Side-chain edits in a minibinder against the ubiquitin-like protein SMT3

The target is the ubiquitin-like protein SMT3 from Saccharomycetales.

Target sequence: MSDENTPKPENKSDTHINLKVSDGTSEVFFKIKRSTPLKRLMDAFCKRQGKDSSSLRFLFDGHRVNPEDTPEDLDMEESDVIEAHREQVGGYIEFSCASGC

Starting binder sequence: GPPPSLRATFEFASRIIERHPGSAAEIRAAIIREMRRRGIRPERYGIHVEVDEESGDKILVFANR

Folding the sequences together gives this model.
């Protein structure tokens, strides 16, 4: 061991996790317990952004995060990122660029 | 040098929350006070603390303004 002066992990770091949520424009950091339902994080993010919780969906590793999921359930690690996306309202009239609109 | 990163400032605030037994407002005030002691301008950040009355868990929400 060339340097045993490890960073001082603050003892119970494995009970809490630091996560980031990004919607592509803003980044918000959260500290929560690994056993806390991610609903708390998702609601807090929506409230901070001034958006209704039904207007956003949250993805981790490409999969939708459910409100009852916890960081422990999803096997999240320190500094993982959750992506916030606008909830689609279904197909509406939006022409793809197949012909020039 | 440059101001600490958003992540580094968040990690500092997160340690205060773990040690502070007070209300959400008191914890937030303590975070702001310590940021100022370290030369960090707390008005550059959105800082929100919640204390869950059912579990006693604390949640820190931290972002750039």
């Amino acid at each position: 061991m060339s340097d045993e002066n490890t960073p001082k992990p603050e003892n119970k770091s494995d009970t809490h996790i630091n996560l980031k949520v990004s919607d592509g424009t803003s980044e918000v950091f959260f500290k929560i317990k690994r056993s806390t339902p991610l609903k708390r994080l998702m609601d807090a993010f929506c409230k901070r952004q001034g958006k209704d919780s039904s207007s956003l969906r949250f993805l981790f590793d490409g999969h939708r995060v459910n409100p009852e999921d916890t960081p422990e359930d999803l096997d999240m690690e320190e500094s993982d990122v959750i992506e916030a996306h606008r909830e689609q309202v279904g197909g509406y009239i939006e022409f793809s660029c197949a012909s020039g609109c | 040098g440059p101001p600490p990163s958003l992540r580094a400032t968040f990690e500092f605030a997160s340690r205060i929350i773990e040690r502070h037994p007070g209300s959400a407002a008191e914890i937030r005030a303590a975070i702001i006070r310590e940021m100022r002691r370290r030369g960090i301008r707390p008005e550059r950040y959105g800082i929100h603390v919640e204390v869950d009355e059912e579990s006693g868990d604390k949640i820190l929400v931290f972002a750039n303004r």

Every structure and outcome described here is a model prediction, and none is an experimental result.

1. F10I and R65W, applied to the starting binder as the first template, yield a far looser predicted binder. In the template, Phe10 of helix 1 rests against target Asn18, Phe29, Phe30 and Lys31, while the terminal Arg65 only grazes target Arg48. The variant cannot be placed reliably on the target. Loss of the broad aromatic contact is a plausible cause, but the edits are not separated.

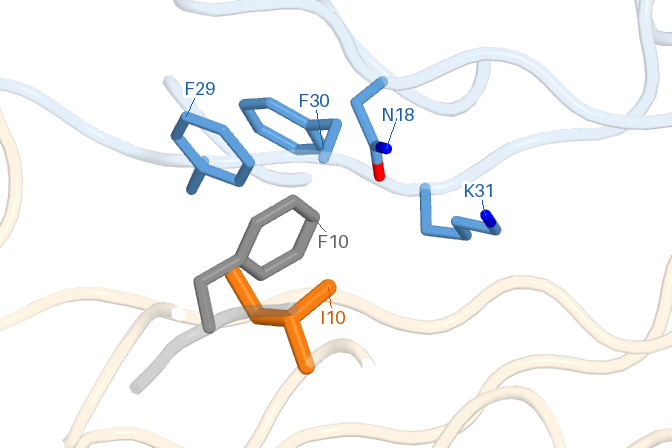
F10I beside target Asn18, Phe29, Phe30 and Lys31, with the old side chain gray, the new one orange and target residues blue. Here and below, any dashes link polar atoms that lie close in one sampled model; only those that persist from model to model count as bonds in the text.

2. G46Y, in strand 1 of the binder, favors predicted binding. Glycine hardly reaches target Arg48, whereas tyrosine lies against it. An aromatic ring suits both the flat charged group and the aliphatic stem of arginine, which may explain the gain. This variant becomes the template.

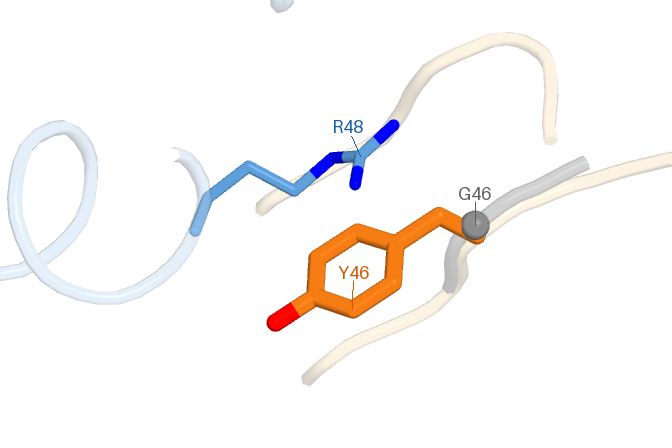
G46Y beside target Arg48.

3. With F10M and Y46F, the binder is expected to bind about as tightly as the template, which is retained. Phe46 still meets target Arg48, suggesting that the hydroxyl is dispensable. Met10 keeps target Asn18 and Phe29 but gives up Phe30 and Lys31. Binder Arg7 leaves target Phe29 and binder Glu18 leaves target Lys31, while new contacts from binder Pro2, Ile17 and Leu60 may compensate.

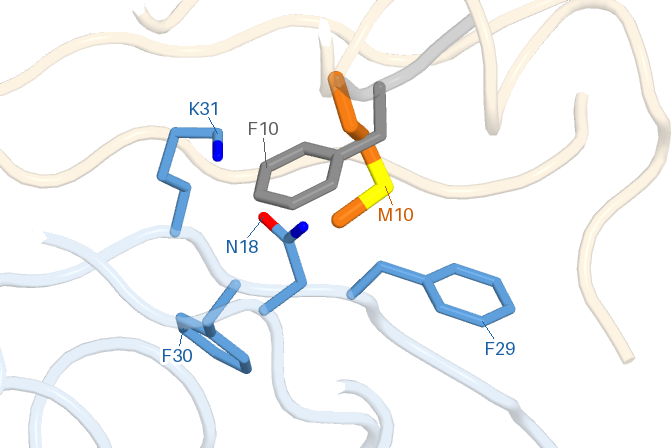
F10M beside target Asn18, Phe29, Phe30 and Lys31, with the old binder laid onto the new pose.

4. R7V, applied to helix 1, yields a looser predicted binder. Valine preserves contact with target Phe29 and removes a positive charge near target Lys20, but cannot make arginine's hydrogen bond to target Ser79. The long polar side chain appears to be worth more than any repulsion it brings.

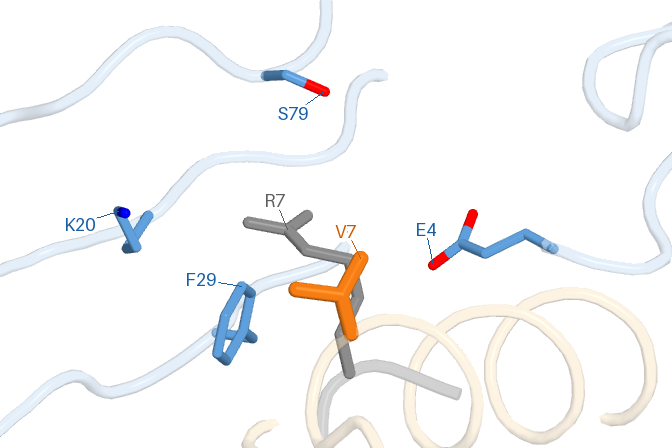
R7V beside target Glu4, Lys20, Phe29 and Ser79.

5. D57M and V61T, within binder strand 2, strongly disfavor predicted binding. Met57 loses the aspartate's salt bridge to target Lys33, though it lies against that residue, Ile32 and Thr36. Thr61 still meets target Phe30 but carries a hydroxyl where valine has a methyl. Placing a polar group on this hydrophobic surface may be costly, although either edit could be responsible.

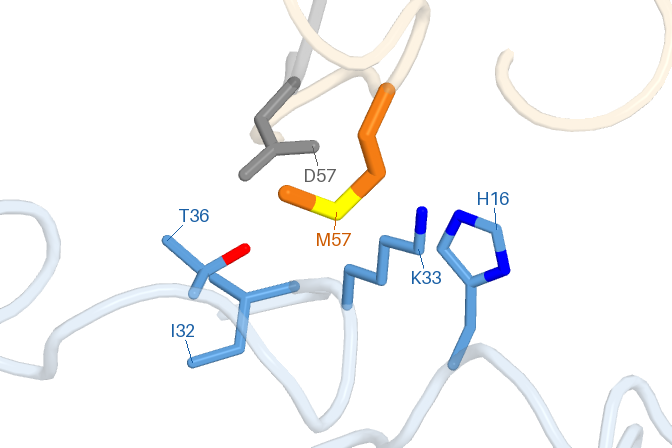
D57M beside target His16, Ile32, Lys33 and Thr36.

6. With V61I and A63L, the binder is expected to bind much less tightly. These strand 2 positions keep their respective target partners, Phe30 and Val28, but binder Asn64 loses its backbone hydrogen bond to target Arg48. The added bulk may push the end of the strand away from the target.

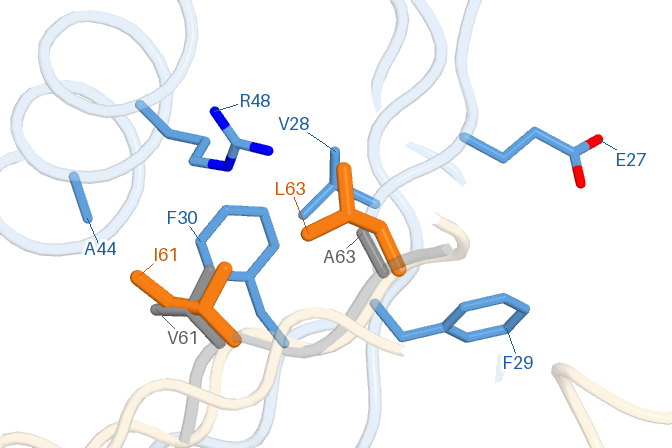
V61I and A63L beside target Val28, Phe30, Ala44 and Arg48.

7. E18D and R65Q together yield a tighter predicted binder, which becomes the template. In helix 1, the shorter Asp18 keeps the salt bridge to target Lys31 without packing against it as glutamate does. At the binder's terminus, Gln65 brushes target Arg48, whereas Arg65 has no stable partner in the preceding template. Removing a positive charge near this basic surface may help, but neither edit is tested alone.

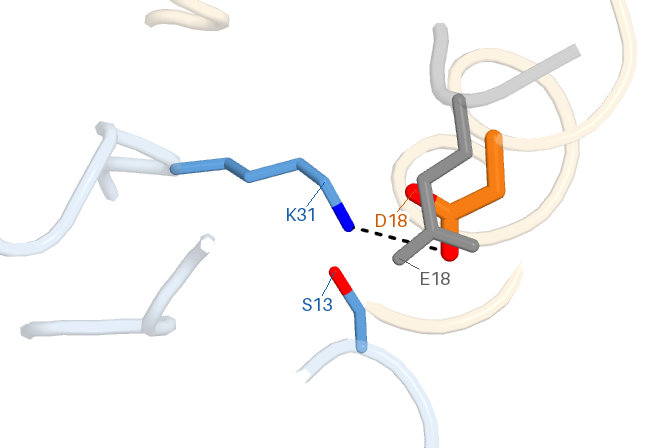
E18D beside target Ser13 and Lys31.

8. F10W and S14Y, on the binding face of helix 1, strongly disfavor modelled binding. Trp10 reaches the same target residues as phenylalanine. Tyr14 leans on target Lys31 but loses serine's hydrogen bonds to that residue and Asn18, and binder Arg7 parts from target Phe29. Crowding and the loss of polar contacts are both plausible causes.

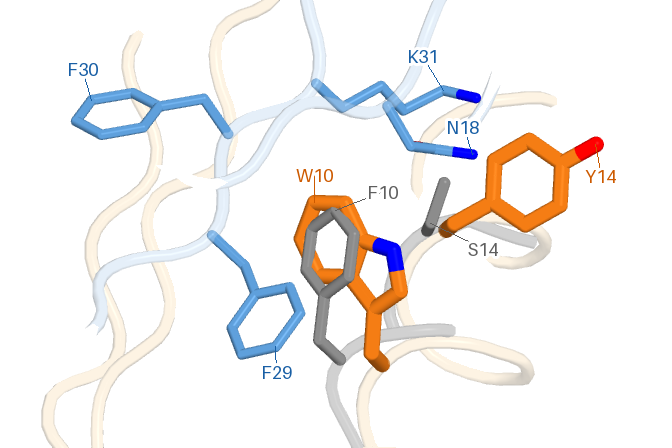
F10W and S14Y beside target Asn18, Phe29, Phe30 and Lys31.

9. With S14Y and K58D, the binder is expected to bind far less tightly. Tyr14 exchanges serine's hydrogen bonds for one to target His16, and rests on target His16 and Lys31. In strand 2, Asp58 also bonds to that histidine, replacing lysine's glancing contacts. However, binder Ile17 and Asp18 lose their hold on target Lys31, as does binder Arg7 on target Phe29. Both Tyr14 variants fare badly, suggesting that the site needs a small residue, though each carries another edit.

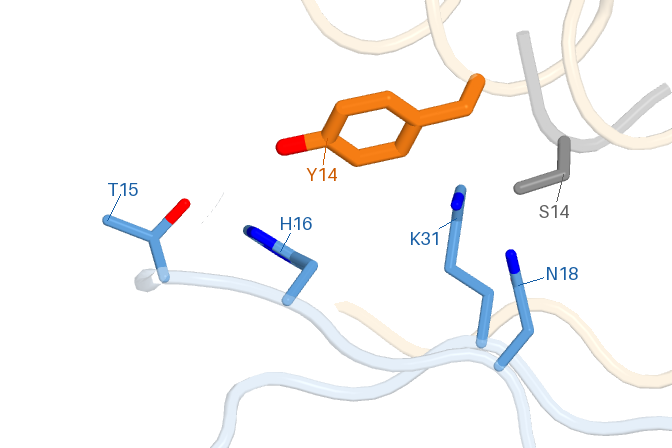
S14Y beside target Thr15, His16, Asn18 and Lys31.

10. I59M, applied to strand 2, yields a binder predicted to be roughly equivalent to the template, which is kept. Both side chains sit against target Ile32 and Arg40, so the site seems to accept a branched or an unbranched hydrophobic residue.

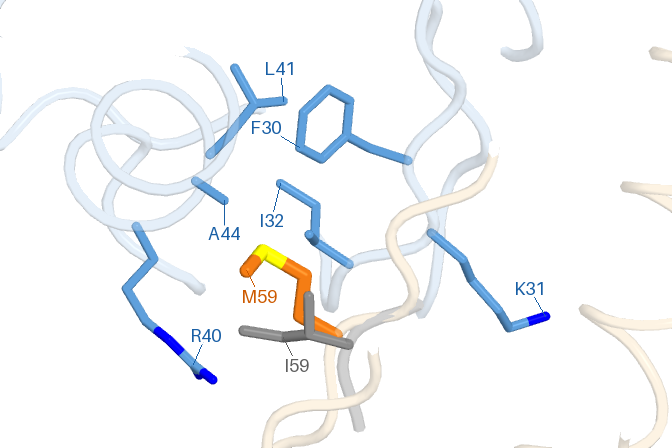
I59M beside target Phe30, Ile32, Arg40 and Leu41.

11. Y46G and V61I, within the binder's strands, strongly disfavor predicted binding. Glycine removes the ring that lies on target Arg48, reversing the gain of variant 2. Ile61 keeps target Phe30 and also reaches Ala44, but this extra contact does not rescue the variant, and the larger side chain may carry its own cost.

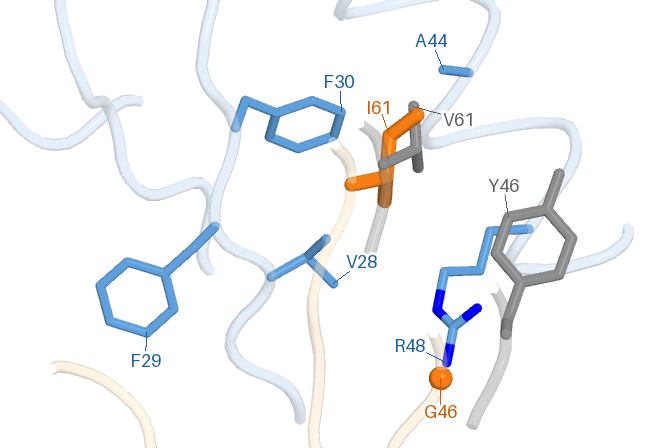
V61I and Y46G beside target Val28, Phe30, Ala44 and Arg48.

12. With E50L and D57P, the binder is expected to bind less tightly. In strand 1, Leu50 only skims target Arg40, with which glutamate forms a salt bridge. Pro57 touches target His16 and Lys33 but forfeits the salt bridge to the latter. Lost charge pairing or proline's constraint on the backbone could account for the decline.

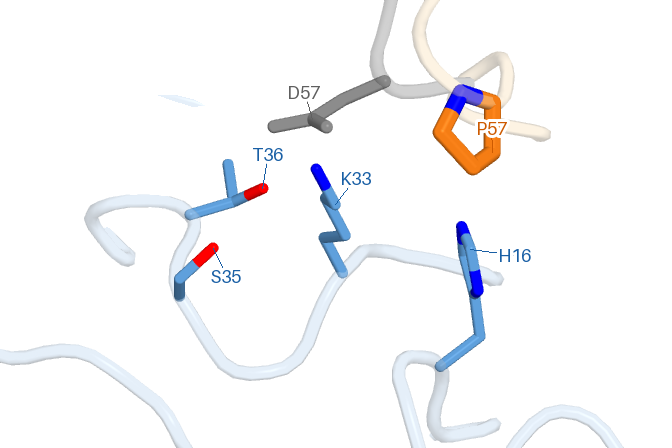
D57P beside target His16, Lys33, Ser35 and Thr36.

13. F10M and N64E yield a binder computed to be about equal to the template, and are not carried forward. Met10 again keeps only target Asn18 and Phe29, and Glu64 in strand 2 loses the backbone hydrogen bond to target Arg48. Binder Arg7, Ser14 and Asp18 also shed contacts, while Pro2, Ile17 and Leu60 gain them. The resemblance to variant 3 suggests that methionine supports a different but comparable fit.

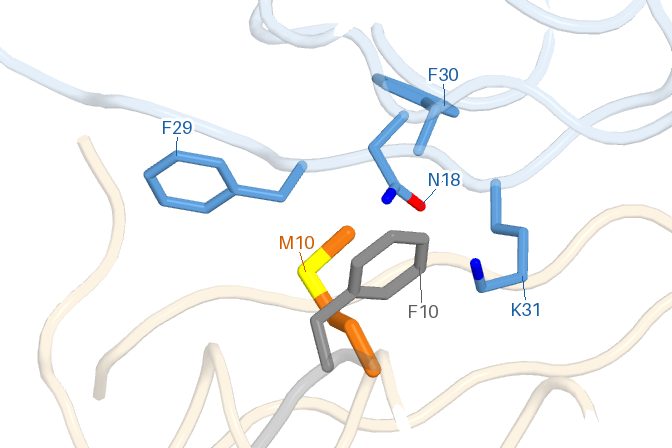
F10M beside target Asn18, Phe29, Phe30 and Lys31, with the old binder superposed on the new pose.

14. R7E and Y46G, within the binding region, strongly disfavor modelled binding. Gly46 again gives up most of the contact with target Arg48, which probably explains part of the loss. Glu7 touches target Phe29 as arginine does, so the contacts do not reveal what the charge reversal contributes.

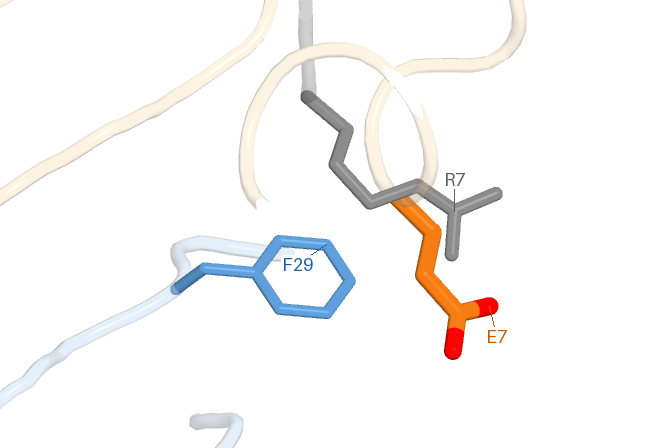
R7E beside target Phe29.

15. With L6P in helix 1, the binder is expected to bind less tightly. Leucine lies against target Phe29, which proline scarcely reaches. Binder Ser14 and Phe62 gain packing on target Lys31 and Phe29 respectively, but binder Asn64 loses its backbone bond to target Arg48. Reduced hydrophobic contact at position 6 is a likely cause, and proline may also alter the start of the helix.

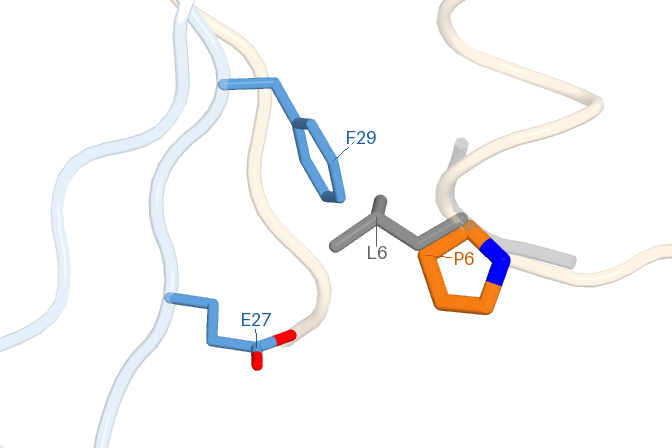
L6P beside target Glu27 and Phe29.

16. V61L and N64H, applied to strand 2, yield a much looser predicted binder. His64 preserves the backbone bond to target Arg48, and Leu61 extends beyond target Phe30 to Val28 and Ala44. The contacts alone do not explain the loss. Every replacement of binder Val61 accompanies a large decline, which suggests a close fit for valine, although none is made in isolation.

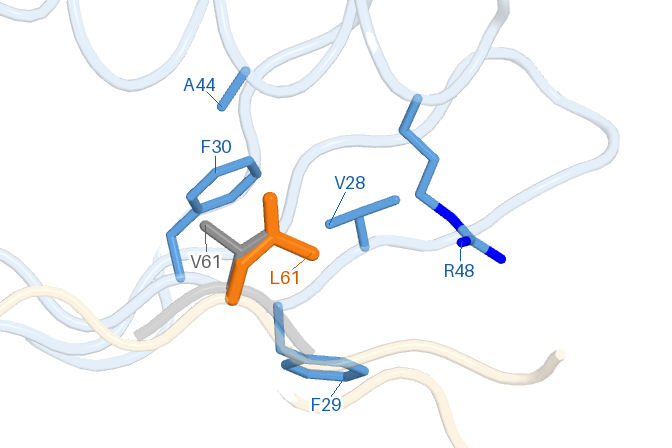
V61L beside target Val28, Phe30, Ala44 and Arg48.

17. D57A and I59M, within binder strand 2, favor predicted binding, and this variant becomes the template. Ala57 stays against target Lys33 without the salt bridge, and Met59 keeps target Ile32 and Arg40. Because I59M alone is neutral in variant 10, the gain probably comes from D57A, by itself or in concert with methionine. The contacts do not show why, but the salt bridge appears dispensable.

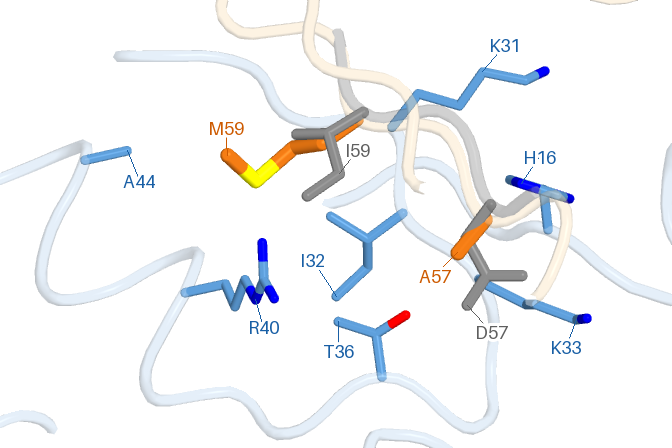
I59M and D57A beside target Ile32, Lys33, Thr36 and Arg40.

18. With I17E and L60Y, the binder is expected to bind far less tightly. In helix 1, Ile17 rests on target Lys31, whereas Glu17 finds no lasting partner. In strand 2, Tyr60 keeps the main-chain hydrogen bond with that lysine and now packs against it, while binder Ser14 loses hydrogen bonds to target Asn18 and Lys31. Either edit may disturb the close arrangement around the lysine.

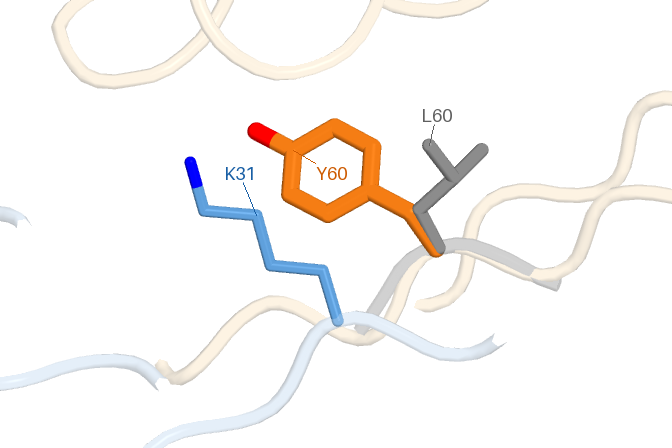
L60Y beside target Lys31.

19. R7S, applied to helix 1, yields a looser predicted binder. Serine, like arginine, touches target Phe29, so the contacts leave the decline unexplained. This template shows no bond from binder Arg7 to target Ser79, so that bond cannot be the whole reason that arginine outperforms both valine and serine.

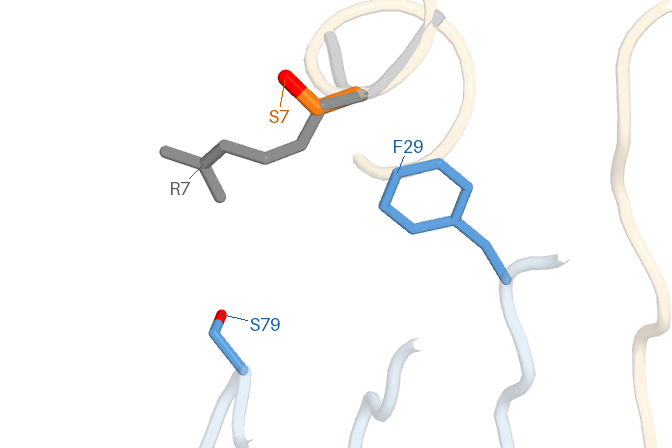
R7S beside target Phe29 and Ser79.

The best design overall is variant 17, which carries E18D, G46Y, D57A, I59M and R65Q. Its interface is modelled with confidence, and it is predicted to bind far better than the starting binder.

Final binder sequence: GPPPSLRATFEFASRIIDRHPGSAAEIRAAIIREMRRRGIRPERYYIHVEVDEESGAKMLVFANQ

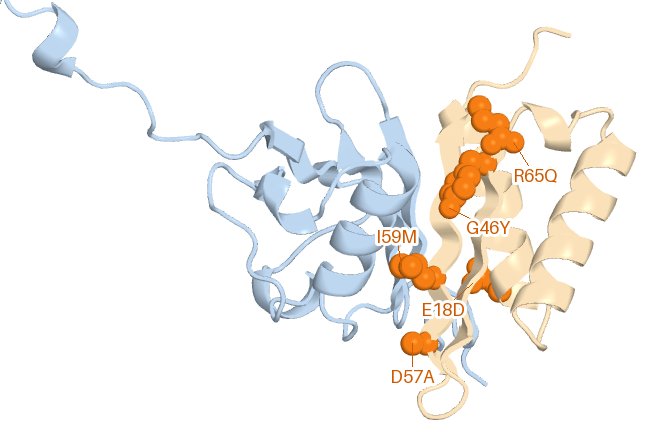
The final complex, with the target pale blue, the binder pale orange and the side chains that differ from the start as orange spheres.

The predictions favor a binder that pairs a strand with the target, through the backbone of binder Leu60 and Phe62 and target Lys31 and Phe29. Along this strand they favor compact side chains, with binder Val61 on target Phe30, binder Ala63 on target Val28 and binder Ala57 on target Lys33. Isoleucine or methionine suits position 59, against target Ile32 and Arg40. In the other strand they favor an aromatic ring at position 46 against target Arg48 and, less certainly, glutamate at position 50 opposite target Arg40.

In the binder's helix, the predictions favor Leu6 and Arg7 around target Phe29, together with phenylalanine or methionine at position 10. Target Lys31 is best met by a small hydrogen-bonding residue at position 14, a hydrophobic one at 17 and an acid at 18. The predictions argue directly against proline at 6, valine or serine at 7 and glycine at 46. On the weaker evidence of paired edits, they also argue against isoleucine or tryptophan at 10, tyrosine at 14 or 60, glutamate at 17, a polar residue at 61, and added bulk at 61 or 63.